# Substitutions in a minibinder against a Bacillaceae thioredoxin domain-containing protein

The starting design is a 67-residue helical minibinder that rests its first and third helices against a thioredoxin domain-containing protein from Bacillaceae. All structures and binding outcomes here are computed, and none comes from an experiment.

Target sequence: MKNILSHKTGINIGDELPDLYFFQLDGTKVDLIKDESYILIFVSNYCLYCIDLLPEVEKIKDVSKKHKLILFSTGDSEDNIEMKKYFNWKFPVIHLTEDEMEKYFKIVKQPFCIITNKNKVKQKGVIYNHKDFIAMFNLL

Starting binder sequence: LEELRGEIELIARLYERYARRYGIDAREFLAEVRREVAAIRSEEALRARLHAFLREFREFAARELAR

Predicted starting complex, target first:
């Protein structure tokens, strides 16, 4: 369910992603590459709407061959390993705290999605399912 | 079919962790869902049960937290 506040949080449309890198649980470094386009999804494992989104993330990834998906999760290492293994996700799953999501991406509500083209934010907002994502993606 | 059953089981485990974090006793609720899911033989019916499961747990958790 979208509300007016979801348009006021998250990096502003037209702005660049921060120059950041992250580490996956296995120590693999993930850089946000300026020439790449991304679907960034932010979830908390203590948020029911976020848990409910997880089965749909692969469908969201499959919407675009151009965009690389990265999942940011507040889940501990056990949760993130189990989720990635069970869903057979091939995209990175990266741990961030809620404070880090706010600090780096200005996000205070989850589940949240940011869509970028070549380092610029094109769309952002709360999504609860694949249908919400499609509606957002079609505004590109 | 087995992939969808596994998906439902993973969600149930995540709901168990949610429940423990917030002091909710979800054991009976989840046991009933597991029994129902084990009996379903149709992918279409199982997807419908998954959608109902998600909605039902959210309502259950809201009632438990309101106490």
């Amino acid at each position: 369910m979208k509300n007016i506040l979801s348009h006021k949080t998250g990096i502003n449309i037209g702005d660049e992603l921060p120059d950041l890198y992250f580490f996956q649980l296995d120590g693999t470094k993930v850089d946000l590459i300026k020439d790449e386009s991304y679907i960034l999804i932010f979830v908390s494992n203590y948020c029911l709407y976020c848990i409910d989104l997880l089965p749909e993330v692969e469908k969201i990834k499959d919407v675009s061959k151009k965009h690389k998906l990265i999942l940011f999760s507040t889940g501990d290492s056990e949760d993130n390993i189990e989720m990635k293994k069970y869903f057979n996700w091939k995209f990175p799953v990266i741990h961030l705290t809620e404070d880090e999501m706010e600090k780096y991406f200005k996000i205070v509500k989850q589940p949240f999605c940011i869509i970028t083209n070549k380092n610029k934010v094109k769309q952002k907002g709360v999504i609860y399912n694949h249908k919400d994502f499609i509606a957002m993606f079609n505004l590109l | 079919l087995e992939e969808l059953r596994g998906e439902i089981e993973l969600i149930a485990r995540l709901y168990e962790r949610y429940a423990r974090r917030y002091g909710i006793d979800a054991r009976e609720f989840l046991a009933e869902v597991r029994r129902e899911v084990a009996a379903i033989r149709s992918e279409e019916a199982l997807r419908a049960r998954l959608h109902a499961f998600l909605r039902e747990f959210r309502e259950f958790a809201a009632r438990e937290l309101a106490r």

Along helix 1, binder Leu10, Ile11, Leu14, Tyr15 and Tyr18 cover a largely nonpolar surface that includes target Tyr46, Leu48, Ile51, Pro55, Tyr86 and Phe87. Binder Arg13 and Arg17 pair with acidic residues beside it. From helix 3, Leu54, Phe57 and Arg58 meet the region around target Leu48 and Asp52.

Each candidate is compared with the parent sequence, the best design up to that point.

## R17W

Under R17W, the interface is predicted to become weaker. Binder Arg17 forms salt bridges with target Asp76 and Asp79, which a neutral tryptophan cannot replace. The candidate has no reliable bound structure, but the lost charge pairing is a likely cause.

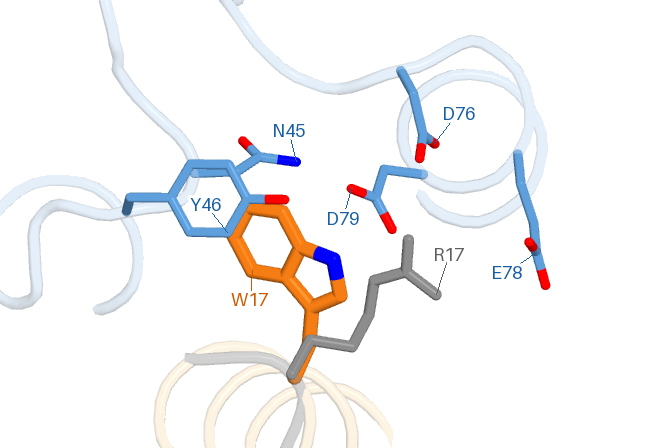
R17W overlaid on the parent's pose near target Asp76 and Asp79, with the old side chain gray, the new one orange and target residues blue. The close-ups each come from a single predicted structure, whose polar contacts are dashed; only those that persist from model to model count as bonds in the text.

## L14W

Per the model, L14W probably lowers affinity sharply. Binder Leu14 lies against target Ile51 in the middle of the interface. The variant cannot be placed with confidence, perhaps because the much larger indole ring has no room there.

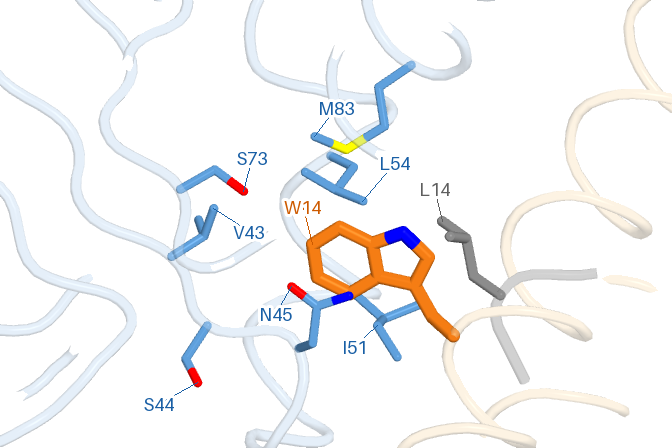
L14W with target Ile51, Leu54 and Met83.

## L14V/L54Y

For the L14V/L54Y variant, predicted affinity falls relative to the parent sequence, and the docking is uncertain. Valine shortens the binder's reach toward target Ile51, while tyrosine adds bulk where binder Leu54 meets target Asp52. Either substitution could be responsible.

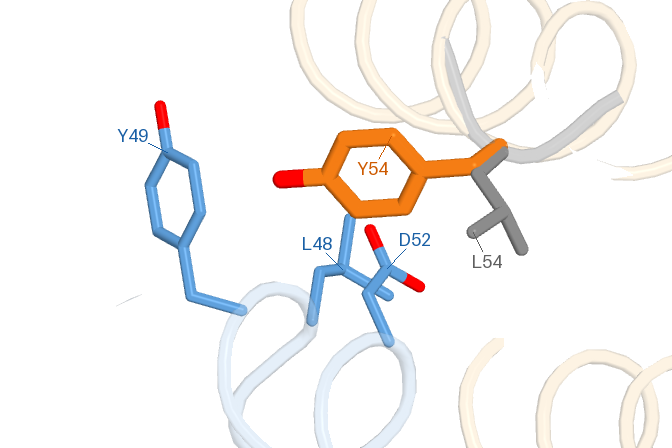
L54Y overlaid on the parent's pose beside target Leu48, Tyr49 and Asp52.

## R13Y/Y18E

With R13Y/Y18E, the interface is expected to become much weaker. Binder Arg13 pairs with target Glu82, and binder Tyr18 rests on target Tyr46 and Leu48. No dependable pose emerges, but removing a positive charge near an acid and putting an acid on a nonpolar patch could both be costly.

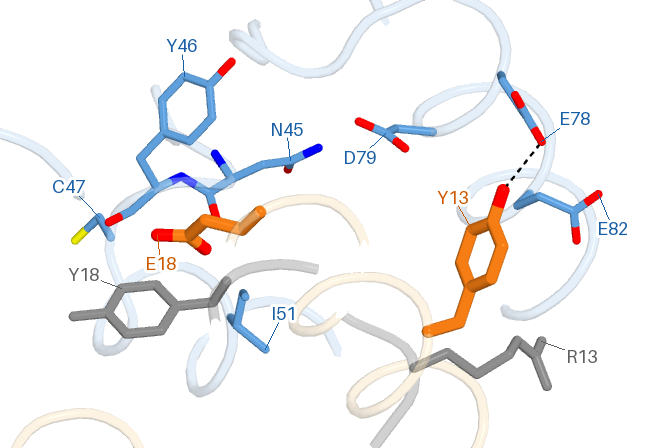
R13Y and Y18E with target Tyr46, Ile51 and Glu82.

## E2Q/A61G

The model suggests that E2Q/A61G lowers affinity. Binder Glu2 has no lasting target contact, and binder Ala61 only grazes target Leu48, so contacts explain little. Glycine may destabilize helix 3, though the candidate's placement is too uncertain to say more.

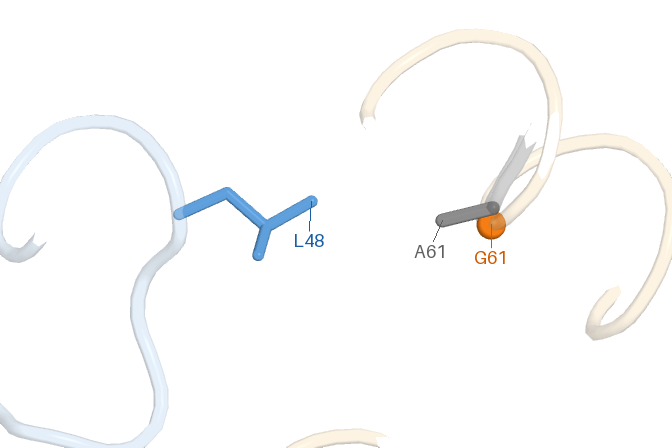
A61G near target Leu48.

## F57Y

For F57Y, computed affinity drops. Binder Phe57 sits against target Leu48, and tyrosine adds only a hydroxyl. Its new contacts are unresolved, but a polar group may be poorly accommodated beside that leucine.

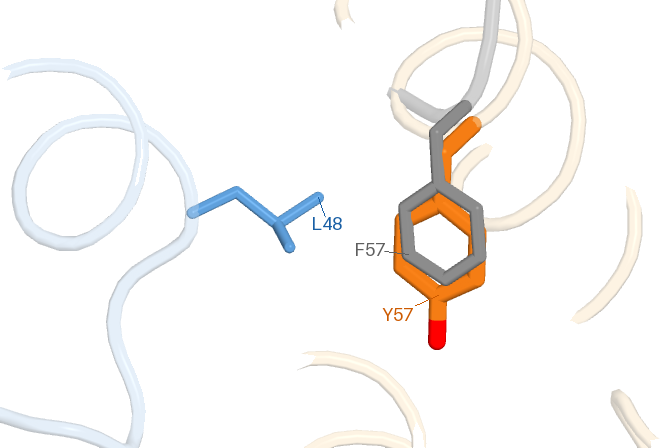
F57Y beside target Leu48.

## G6V/L54G

Under G6V/L54G, the modelled interface weakens and has no well-defined arrangement. Valine adds a branched side chain where binder Gly6 skims target Tyr86, while glycine removes the side chain that meets target Asp52. Crowding, lost packing or a looser helix could each contribute. The starting design remains the parent sequence.

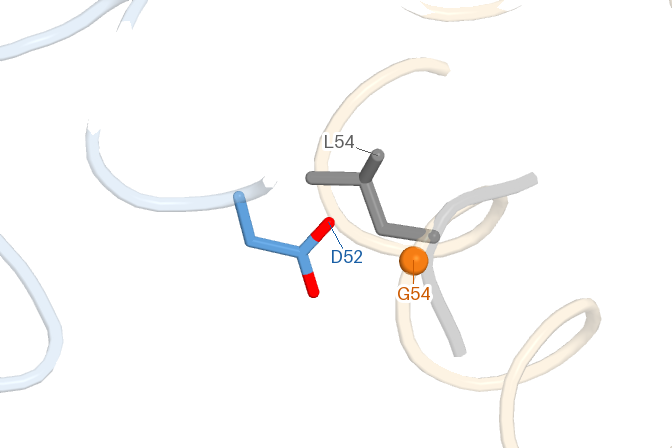
L54G beside target Asp52.

## L10F/R21H

According to the model, L10F/R21H probably boosts affinity greatly. Binder Phe10 keeps leucine's contacts with target Glu82, Tyr86 and Phe87 and also reaches Met83. Binder His21 lies against target Tyr46, as arginine did, while binder Glu7 loses contact with target Phe87.

The phenyl ring plausibly fills this aromatic and methionine-lined patch better than leucine, but neither substitution is tested alone, so the credit cannot be assigned. Both enter the parent sequence.

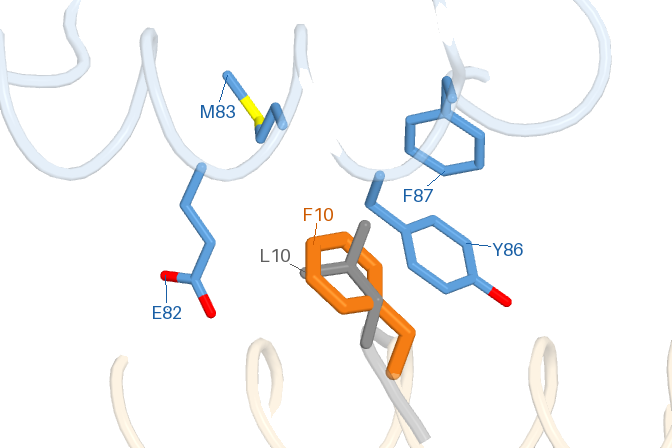
L10F with target Glu82, Met83, Tyr86 and Phe87.

## R58E/A61V

For R58E/A61V, predicted affinity falls steeply. Binder Arg58 lies along target Leu48 and Tyr49 and forms a salt bridge with Asp52, which glutamate would tend to repel. Valine at binder position 61 may also crowd target Leu48. Without a trustworthy pose, both explanations remain inferences.

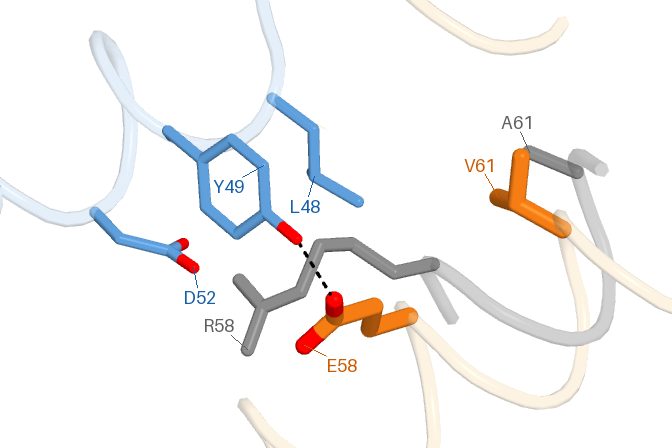
R58E and A61V with target Leu48, Tyr49 and Asp52.

## Y15K

Under Y15K, the interface is predicted to become stronger. Binder Tyr15 touches target Leu48 and Ile51 and hydrogen bonds to Asp52. Lysine preserves those nonpolar contacts and replaces the hydrogen bond with a salt bridge. Its hydrocarbon stem and charged tip appear well matched to a nonpolar patch bordered by an acid. Y15K is carried forward.

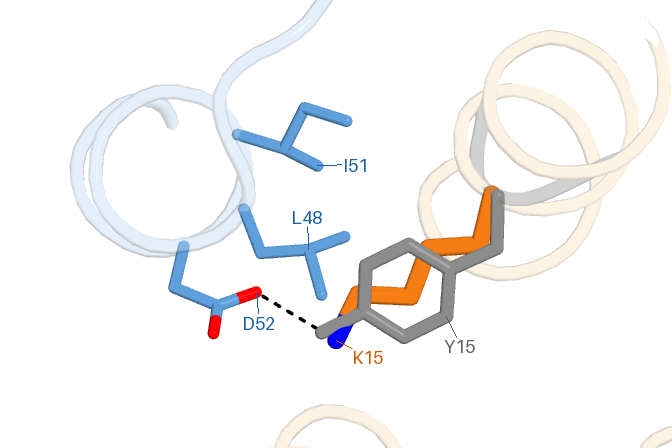
Y15K with target Leu48, Ile51 and Asp52.

## E3R/I11F

Per the model, E3R/I11F probably reduces affinity severely. Binder Glu3 only brushes target Tyr86, whereas binder Ile11 fits against target Ile51 and Pro55 in the parent. A rigid ring may be too large there, although the candidate lacks a convincing pose and the charge reversal could also matter.

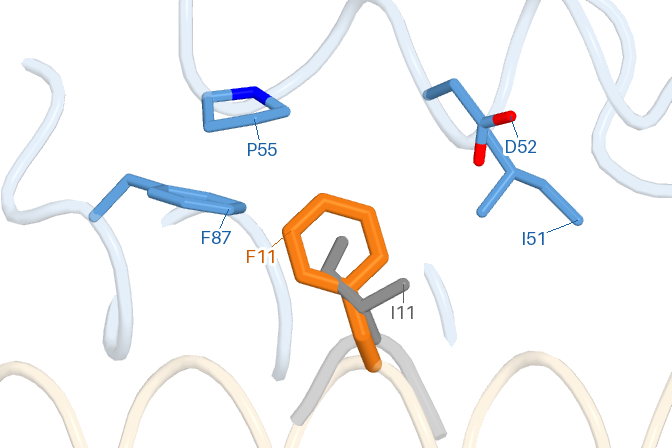
I11F with target Ile51, Asp52, Pro55 and Phe87.

## K15E/R17T

For K15E/R17T, computed affinity falls far below that of the parent sequence. Binder Lys15 pairs with target Asp52, but Glu15 brings a like charge close to it. Binder Arg17 bridges to target Asp79 and Glu82 in the parent, whereas Thr17 merely grazes target Tyr46.

Contacts also shift elsewhere: binder Gly6 and Glu7 lose their backbone hydrogen bonds to target Tyr86, while binder Glu7 and Ile11 gain contact with target Phe87. Poorer charge matching probably outweighs the new packing.

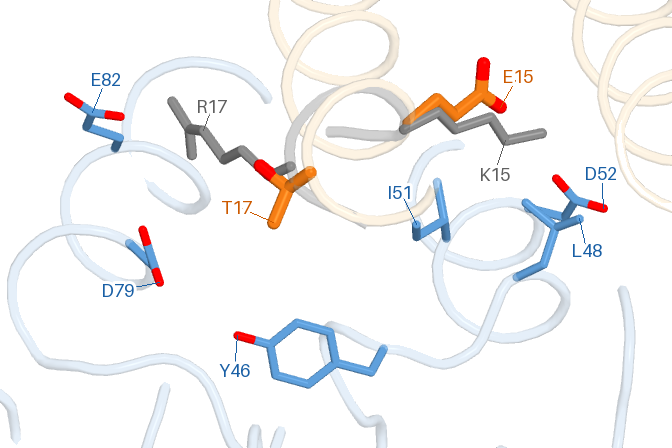
K15E and R17T with target Tyr46, Asp52, Asp79 and Glu82.

## E7D

With E7D, the interface is expected to be neither stronger nor weaker. Binder Asp7 keeps the backbone hydrogen bond to target Tyr86. It gives up glutamate's contact with target Pro55 for packing and further hydrogen bonding with Tyr86. The exchange appears roughly even, and the parent sequence keeps Glu7.

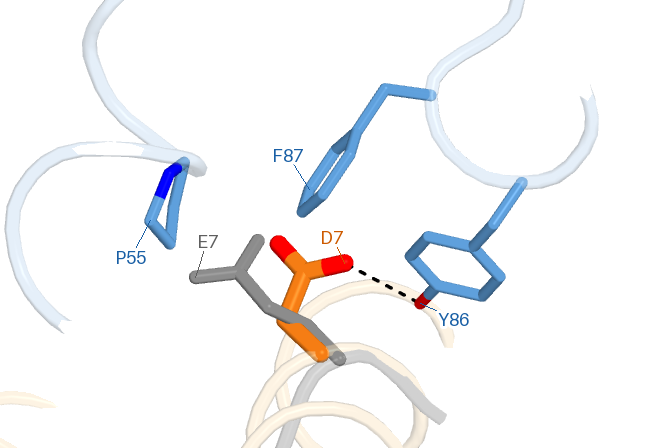
E7D with target Pro55, Tyr86 and Phe87.

## Y22D

The model indicates that Y22D probably lowers affinity greatly. In the parent, binder Tyr22 leans on target Tyr46 and hydrogen bonds to its backbone. The variant's position is uncertain, but aspartate seems too short for either role and lacks the donor hydroxyl.

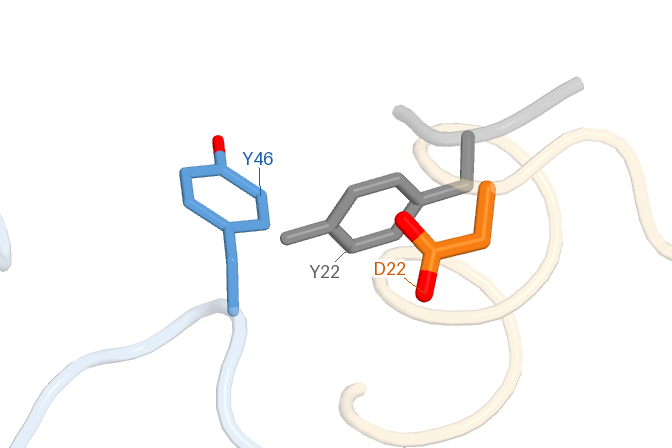
Y22D beside target Tyr46.

## L54Q

For L54Q, predicted affinity rises. Binder Gln54 rests against target Asp52 just as leucine did, so the contacts alone do not explain the gain. A polar side chain of similar size may suit the acidic neighbor better. The earlier tyrosine and glycine differ far more in size, though each came with another substitution. L54Q joins the parent sequence.

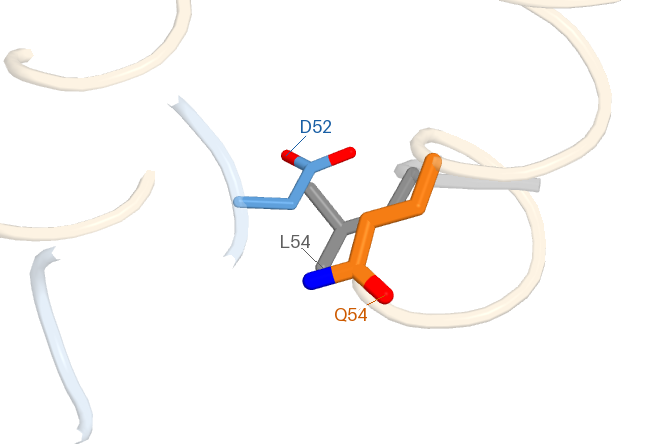
L54Q beside target Asp52.

## F57K

Under F57K, the modelled interface becomes much weaker. Binder Lys57 retains phenylalanine's contact with target Leu48, reaches Tyr49 and forms a salt bridge with Asp52, and further contacts appear elsewhere. However, binder Arg58 loses its hold on those same target residues. The lysine seems to displace a better-placed partner, so a new salt bridge need not be a net gain. Phe57 is retained.

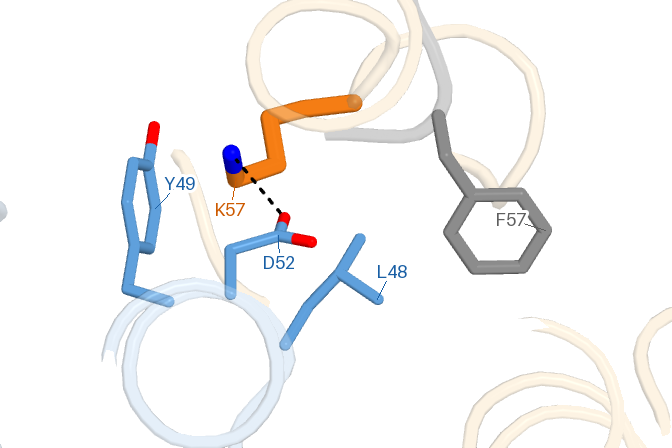
F57K with target Leu48, Tyr49 and Asp52, the parent binder overlaid on the new pose.

## The resulting design: L10F/Y15K/R21H/L54Q

The best design overall carries L10F/Y15K/R21H/L54Q. Its interface is confidently modelled, and it is predicted to bind far better than the starting design.

Final binder sequence: LEELRGEIEFIARLKERYARHYGIDAREFLAEVRREVAAIRSEEALRARLHAFQREFREFAARELAR

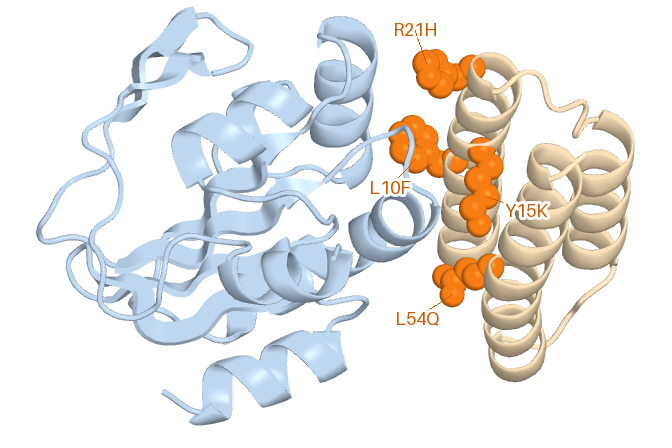
The final complex, with the target pale blue, the binder pale orange and the side chains from L10F/Y15K/R21H/L54Q as orange spheres.

## What the target wants from a binder

The predictions favor nonpolar side chains sized to their sites. Binder Phe10 suits the patch at target Met83, Tyr86 and Phe87, although its gain came together with His21. Around target Ile51, the moderate bulk of binder Ile11 and Leu14 is preferred. Binder Tyr18, His21 and Tyr22 supply rings around target Tyr46, and binder Phe57 covers target Leu48.

Beside the target's acids, the predictions favor positive or polar partners: binder Lys15, Arg58 and Gln54 for target Asp52, and binder Arg17 for target Asp79 and Glu82.

They disfavor tryptophan at binder positions 14 and 17, aspartate at 22, and a hydroxyl or positive charge at 57. Paired substitutions also argue, less directly, against acids at 15, 18 and 58, a ring at 11, and glycine in helix 3.